User: What is the target, and where does the binder sit?

Advisor: It is a DUF4158 domain-containing protein from Chloroflexota, possibly just one domain of it. The site combines the target's N-terminal stretch with a later helix and its adjoining loop, mixing nonpolar and charged side chains.

User: The target sequence is: MSESAFSHEELLRDAKFKPEDIAEIHQRRRDNNRLGFAYQLAFVRLTNRLPAQQPLEILDELLTYVAVQLDIPGPAIAEYQQRRQTIVEHGGAVVDYLGLRSFGEGEIQADIYGRFREVP

The starting minibinder, 74 residues long, is: ESAEETFLRFFKQFFSRGRKSLRELSAEVGEPFARLLIAFLLAYSDYFDEGSMSEEEMRRLARKGVRLYRRWRQ

Backbone model:
Amino acid sequence: MSESAFSHEELLRDAKFKPEDIAEIHQRRRDNNRLGFAYQLAFVRLTNRLPAQQPLEILDELLTYVAVQLDIPGPAIAEYQQRRQTIVEHGGAVVDYLGLRSFGEGEIQADIYGRFREVP
Amino acid sequence: ESAEETFLRFFKQFFSRGRKSLRELSAEVGEPFARLLIAFLLAYSDYFDEGSMSEEEMRRLARKGVRLYRRWRQ
């Protein structure tokens, strides 16, 4: 039996999508791509790092919450897992959308766990 | 008890008294369904906080949850 990785307050604060987020997610047309992109977006907001990409790091609690918000079955993530190049491209798109590279491309650094920080 | 009735009962319990934990829900309905119930609650928490959702609206959301759950199992 797994424990919750995040409090309900953290999920509501960082992983509940706003209309702008939904519009960005919907730039992808297929459900698996929408789910995968949105999952990475929520993951970065909650943890301040990208999930591992190959294979995509899955936190079931977070995936479930993201999936419900989008009305997409969580198991669609299995198809997304096969899209290795897409996963990497979406990681970059999430970083761009969140403005983590807004001070110049290449100035954002990740530590050994992929956590983002702005380079002075 | 049908999945729709389970969702509806959970929504009504949310308004009337303390929420069940994931452990308690998992023991009652199984962990995959419990996670869906909790995720649904979080997604619609603003409606529940104001007490503004009618019986018809709650049933409509319950049906949406059932449709998602059924697709989930495929």
């Amino acid at each position: 039996m797994s424990e919750s990785a995040f409090s309900h307050e953290e999920l509501l604060r960082d992983a509940k999508f706003k209309p702008e987020d939904i519009a960005e997610i919907h730039q992808r047309r297929r459900d698996n791509n929408r789910l995968g992109f949105a999952y990475q977006l929520a993951f970065v907001r909650l943890t301040n790092r990208l999930p591992a990409q190959q294979p995509l790091e899955i936190l079931d609690e977070l995936l479930t919450y993201v999936a419900v918000q989008l009305d997409i079955p969580g198991p669609a993530i299995a198809e997304y897992q096969q899209r290795r190049q897409t996963i990497v491209e979406h990681g970059g798109a999430v970083v761009d959308y969140l403005g983590l590279r807004s001070f110049g491309e290449g100035e954002i650094q990740a530590d050994i766990y992929g956590r983002f920080r702005e380079v002075p | 008890e049908s999945a729709e009735e389970t969702f509806l009962r959970f929504f009504k319990q949310f308004f009337s008294r303390g929420r069940k934990s994931l452990r308690e829900l998992s023991a009652e309905v199984g962990e995959p369904f419990a996670r869906l119930l909790i995720a649904f609650l979080l997604a619609y928490s603003d409606y529940f906080d104001e007490g503004s959702m009618s019986e018809e609206e709650m049933r409509r959301l319950a049906r949406k949850g059932v449709r998602l759950y059924r697709r989930w199992r495929q």

How are changes judged?

Advisor: Each design is compared with the running best. All structures and outcomes are computed predictions, not measurements.

User: Take R to L at position 35 and I to S at position 38, in the binder's third helix. R35 hydrogen-bonds to target S2 and touches E61; I38 rests against target H8.

Advisor: The calculation has no real preference, so the start remains the running best. L35 meets target D60, E61 and T64, S38 only grazes H8, and binder L68 loses target I72 and P73. Gains and losses may cancel.

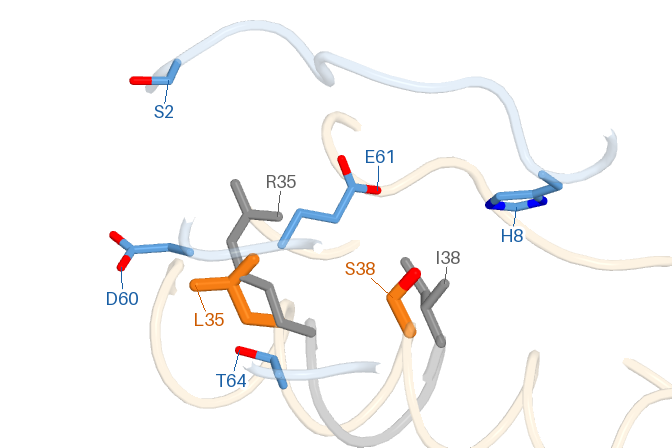
R to L at position 35 and I to S at position 38 near target H8, E61 and T64, with old side chains gray, new ones orange and target residues blue. In every panel, a dashed line is a polar contact in that particular model; the description keeps to bonds found in a majority of the models.

User: What about F to I at position 40 with A to L at position 43, in the same helix? F40 lies against target V68, while A43 skims target K16, Y65, V68 and Q69.

Advisor: The pair is strongly disfavored by the calculation, and the binder has no reliable placement. Either substitution could spoil the fit around V68.

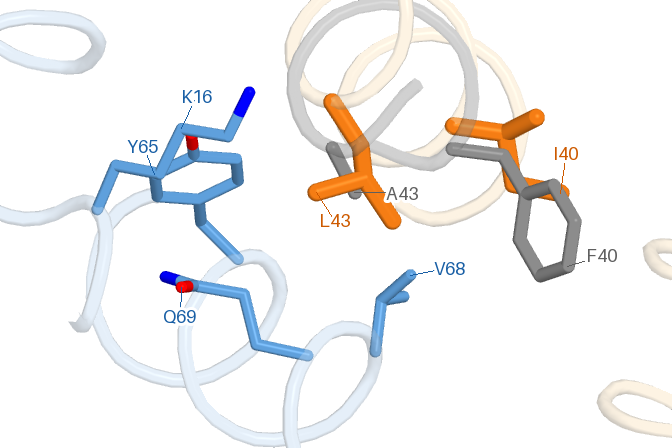
F to I at position 40 and A to L at position 43, with target K16, Y65, V68 and Q69.

User: And F to A at position 40 alone, removing the ring beside target V68?

Advisor: This is disfavored, and the binding geometry is uncertain. Alanine probably cannot cover V68 as the large nonpolar ring does.

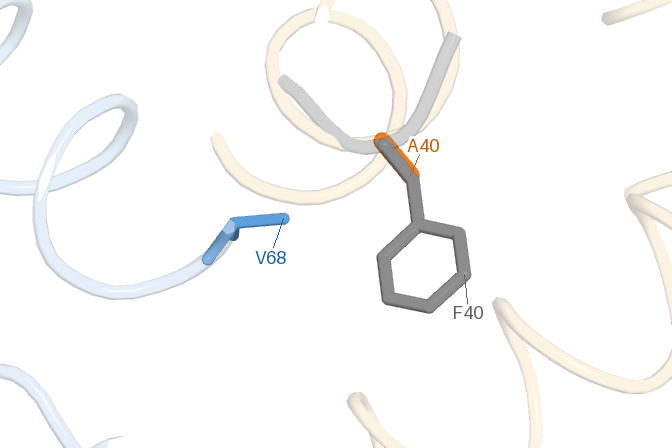
F to A at position 40, beside target V68.

User: Suppose A to L at position 39 accompanies F to I at position 40. A39 nestles against target T64, Y65 and V68, and F40 shares V68.

Advisor: The calculation strongly disfavors this design and finds no dependable arrangement. Leucine may crowd the space that alanine fills, though the effects cannot be separated.

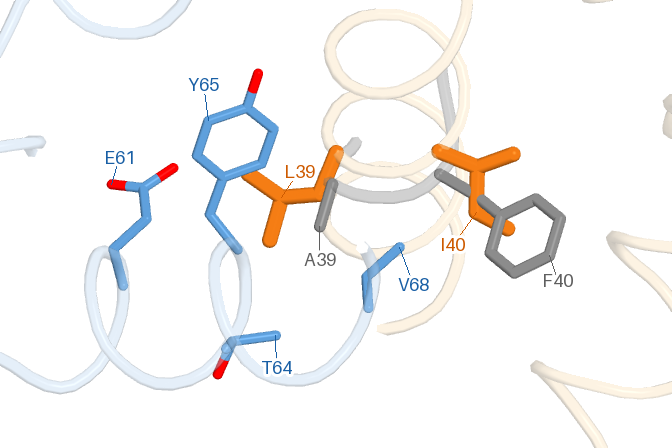
A to L at position 39 and F to I at position 40, with target T64, Y65 and V68.

User: How about E to R at position 31 and A to D at position 43? E31, also in the third helix, hydrogen-bonds to target S2; A43 lightly borders target Y65 and V68.

Advisor: They are strongly disfavored, leaving the complex poorly defined. Aspartate might be costly to bury near V68, but the charge reversal at 31 could also contribute.

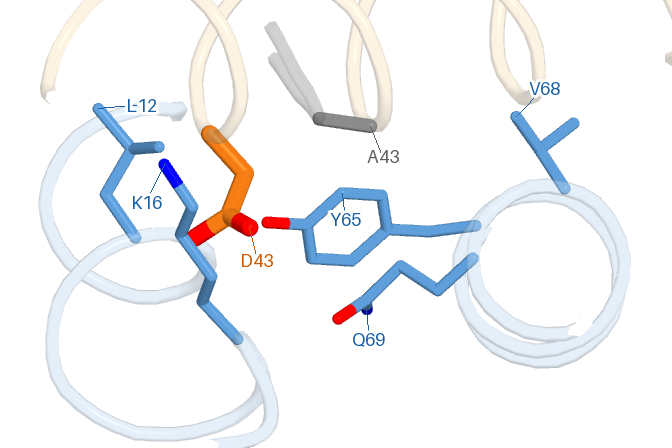
A to D at position 43, overlaid on the earlier design's pose, with target K16, Y65, V68 and Q69.

User: In the binder's fourth helix, K64 leans on target D71. What does K to R at position 64 do?

Advisor: It is favored by the calculation and becomes the running best. Arginine can pair well with an acid, but here R64 only brushes D71, so the contacts do not explain the gain.

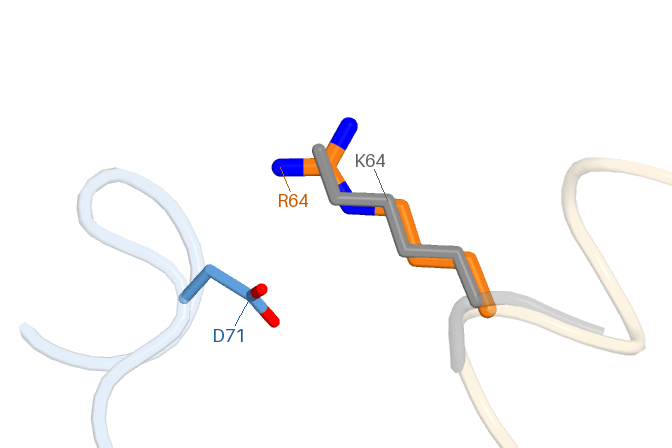
K to R at position 64, beside target D71.

User: One turn along, L68 touches target V68, D71, I72 and P73. What about L to H at position 68?

Advisor: The calculation favors it, and it joins R64 in the running best. H68 lies against D71 and hydrogen-bonds to it, which leucine's side chain cannot do and which may explain the gain. Binder R64 also settles against D71, and R35 and L36 gain target D60 and T64 respectively, while binder R71 and W72 give up some contacts.

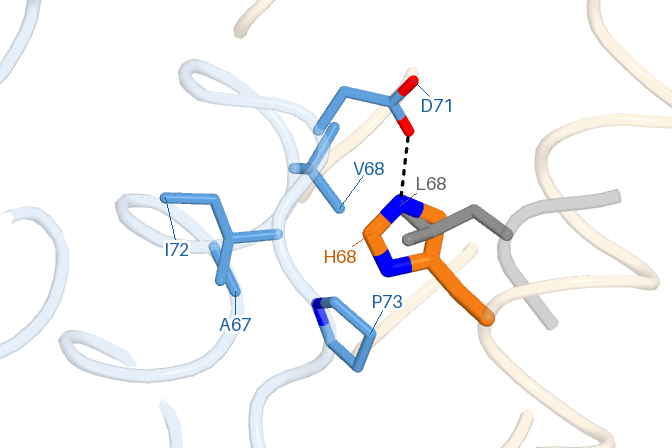
L to H at position 68, with target V68, D71, I72 and P73.

User: Binder R64 now forms a salt bridge with target D71 and a hydrogen bond to the target's V68 backbone. How does R to Y at position 64 fare?

Advisor: It is heavily disfavored, with no trustworthy docking. Tyrosine lacks the positive charge of lysine and arginine, suggesting that charge matters beside D71.

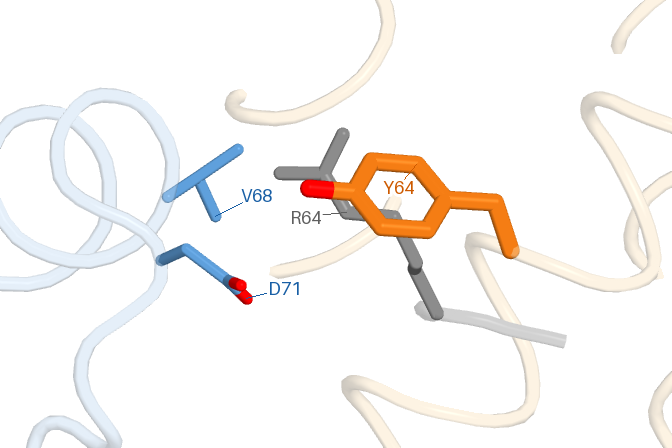
R to Y at position 64, with target V68 and D71.

User: In the binder's second helix, R23 makes a salt bridge with target E3. What follows from R to K at position 23?

Advisor: The calculation is essentially indifferent, and R23 stays. K23 touches target M1 instead, so the E3 bridge appears dispensable.

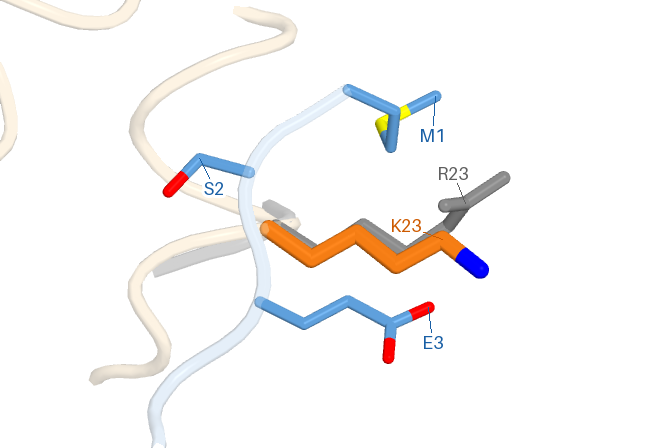
R to K at position 23, with target M1, S2 and E3.

User: Binder I38 rests against target H8. What about I to Y at position 38?

Advisor: It is neither favored nor disfavored, so I38 remains. Y38 makes only glancing contact with target H8, L11 and E61, and its extra bulk seems to add little.

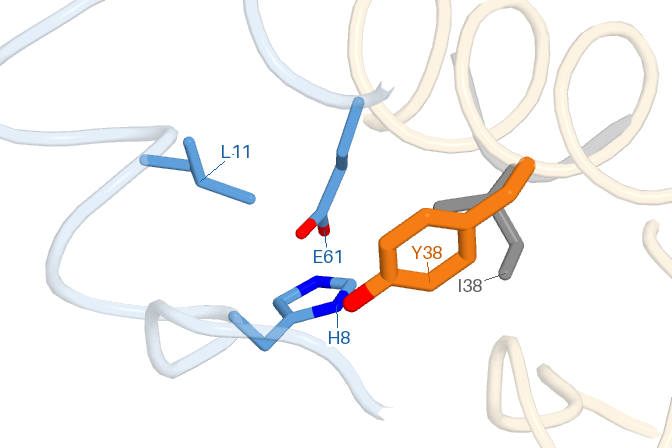
I to Y at position 38, with target H8, L11 and E61.

User: Consider A to E at position 39, where alanine meets target T64, Y65 and V68.

Advisor: The calculation strongly disfavors it and cannot place the binder reliably. Together with the leucine design, this suggests too little room, and burying a charge would add to the cost.

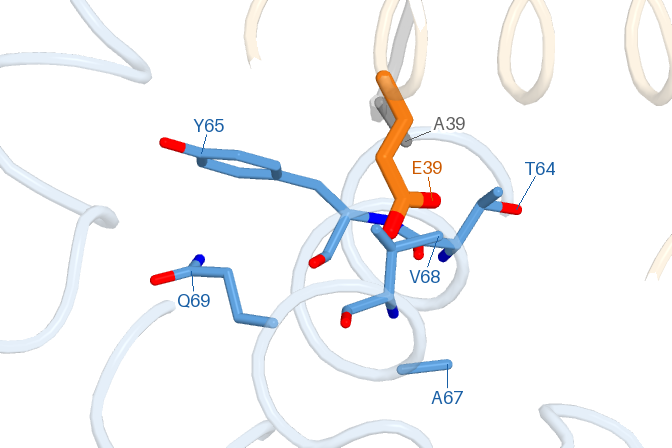
A to E at position 39, overlaid on the earlier design's pose, with target T64, Y65 and V68.

User: What about R to E at position 23, reversing the charge that pairs with target E3?

Advisor: The design comes out about level and is not carried forward. E23 just reaches target M1. Charge apparently matters little at this position.

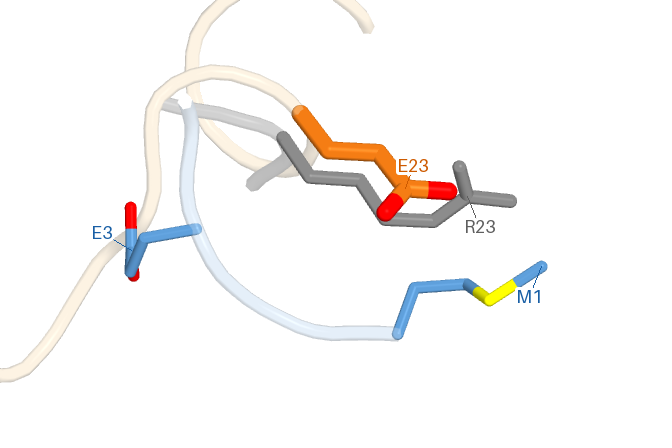
R to E at position 23, with target M1 and E3.

User: Try R to E at position 19 with A to L at position 43. R19, in a binder loop, grazes target H8; A43 skims target K16, Y65, V68 and Q69.

Advisor: This pair is strongly disfavored. E19 has no lasting target contact, L43 presses against V68 and Q69, and binder R64 no longer lies snugly against target D71. Leucine may push the helices apart, though E19 could share responsibility.

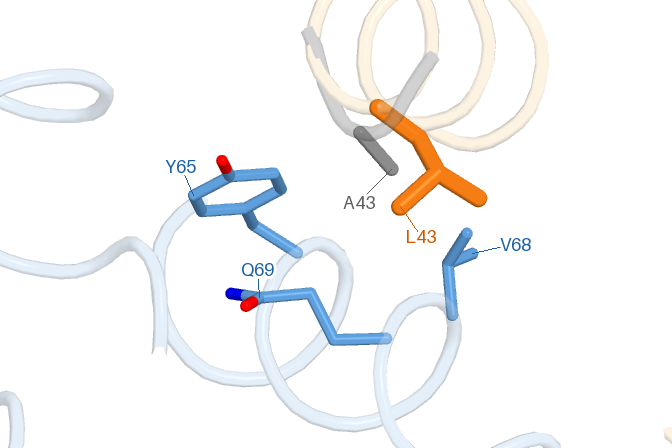
A to L at position 43, with target Y65, V68 and Q69.

User: And A to I at position 43 alone, facing those same target residues?

Advisor: The calculation disfavors it by a wide margin. I43 contacts target Y65, V68 and Q69, but binder D46 loses its salt bridge to target K16, and R64 loosens against target D71. Added bulk here seems to disrupt interactions on either side.

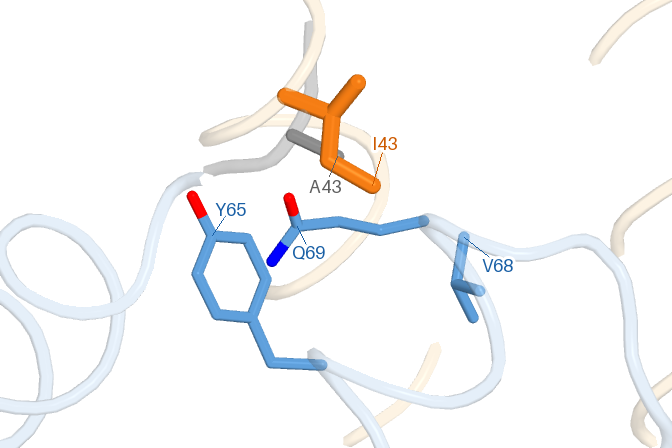
A to I at position 43, with target Y65, V68 and Q69.

User: What about S to R at position 16 with R to A at position 71? Binder S16, in a loop, has no persistent target contact; binder R71, in the fourth helix, touches target P73.

Advisor: The pair is favored, and both enter the running best. R16 likewise stays clear of the target, while A71 meets P73 and P75. A small nonpolar side chain may suit those prolines, but neither substitution can be credited alone.

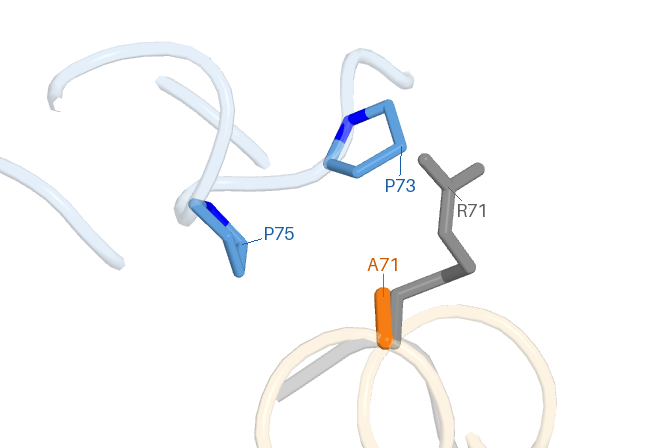
R to A at position 71, with target P73 and P75.

User: Consider R to L at position 19 and S to A at position 45. R19 brushes target H8 and L12; S45, in the third helix, brushes target L12 and K16.

Advisor: Favored by the calculation, this design becomes the running best. L19 sits against H8, and A45 keeps no consistent target contact. Leucine may cover the histidine ring better, and alanine may steady its helix; their shares are unknown.

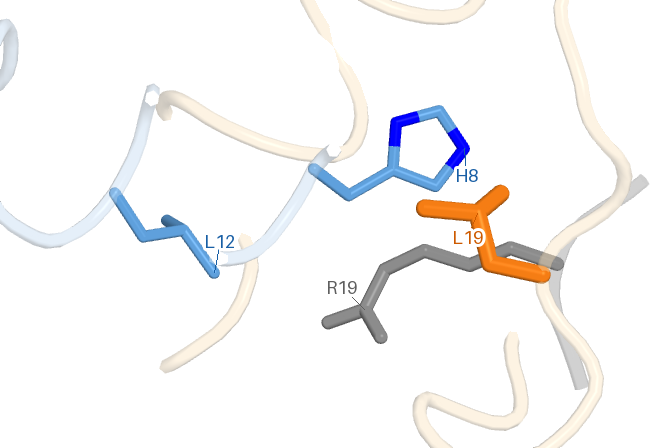
R to L at position 19, with target H8 and L12.

User: How about K to L at position 20 with A to K at position 39? The binder's loop residue K20 has a backbone hydrogen bond with target H8, and A39 faces target T64, Y65 and V68.

Advisor: The design is strongly disfavored, and its placement is unresolved. Lysine fits the pattern of larger residues faring poorly at 39, although L20 may matter too.

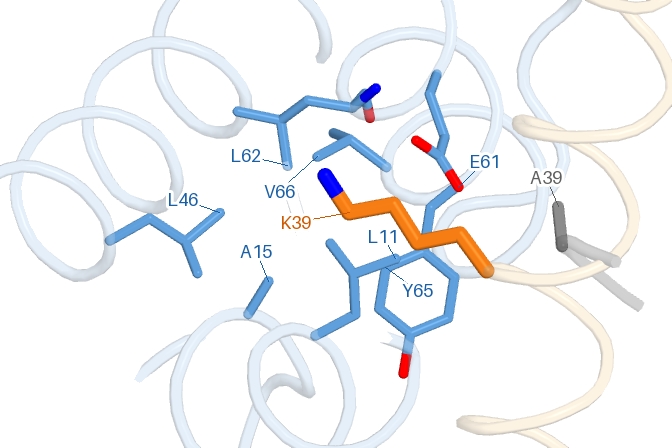
A to K at position 39, overlaid on the earlier design's pose, with target L11, E61, L62 and Y65.

User: Take R to Q at position 23 with A to P at position 43. R23 now only grazes target E3, and A43 still skims target K16, Y65, V68 and Q69.

Advisor: The calculation strongly disfavors the combination. Q23 brushes target S2 and P43 meets Y65. Binder L22 gains target S4 and R64 bonds to the V68 backbone, but the D46 bridge to target K16 disappears, along with close contacts to target D71 and I72. Proline may distort the helix, though its effect is not isolated.

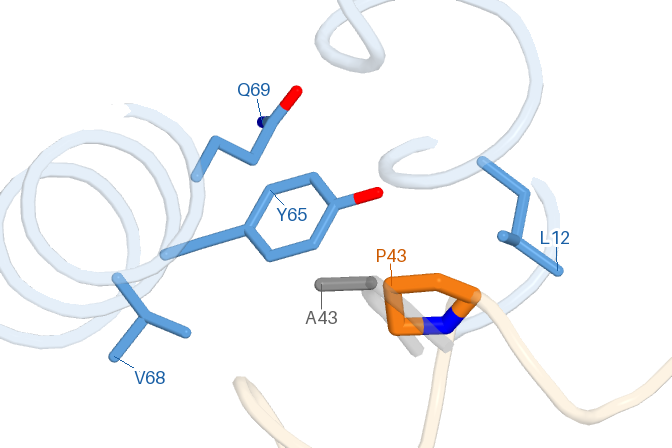
A to P at position 43, with target L12, Y65, V68 and Q69.

User: Binder L42 fits among target H8, L11, L12 and Y65. What does L to I at position 42 do?

Advisor: It is disfavored. I42 keeps the same partners and binder H68 gains target A67, so the contacts offer no explanation. Isoleucine's branching near the backbone may suit this pocket or helix less well.

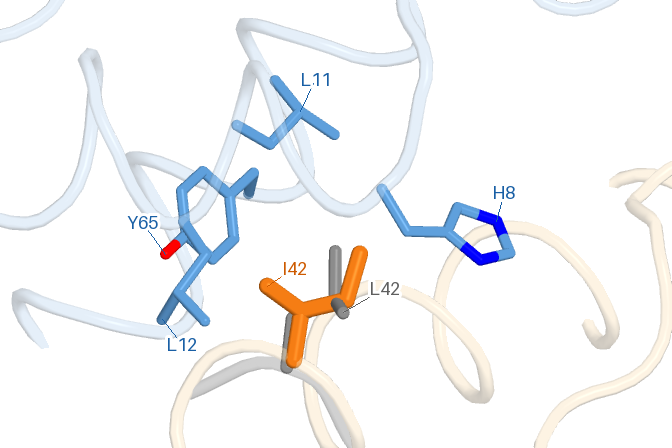
L to I at position 42, with target H8, L11, L12 and Y65.

User: Which design is best overall?

Advisor: The one carrying R16, L19, A45, R64, H68 and A71. The calculation strongly favors it over the start and predicts its interface confidently.

Its sequence is: ESAEETFLRFFKQFFRRGLKSLRELSAEVGEPFARLLIAFLLAYADYFDEGSMSEEEMRRLARRGVRHYRAWRQ

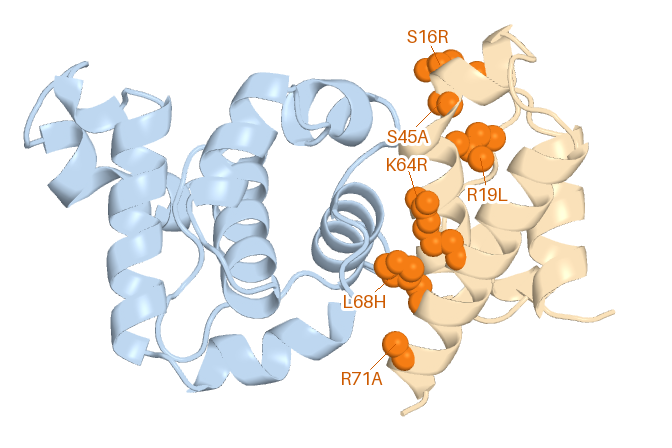
The final complex, with the target pale blue, the binder pale orange and side chains that differ from the start as orange spheres.

User: What does this target want from a binder?

Advisor: The predictions favor a closely fitting third helix: small alanines at 39 and 43 against target Y65 and V68, phenylalanine at 40 over V68, and leucine at 42 among H8, L11, L12 and Y65. Around target D71, they favor a positive charge at 64, preferably arginine, and a hydrogen-bonding histidine at 68.

Binder L19 at target H8 and A71 at target P75 belong to favored pairs, so their individual value is less certain. Binder D46 bridges to target K16 and W72 contacts target L63, G74 and P75, though neither is varied. Positions 23 and 38 appear tolerant.

The predictions argue against bulk or charge at 39 and 43, proline at 43, shrinking F40, isoleucine at 42 and losing the positive charge at 64.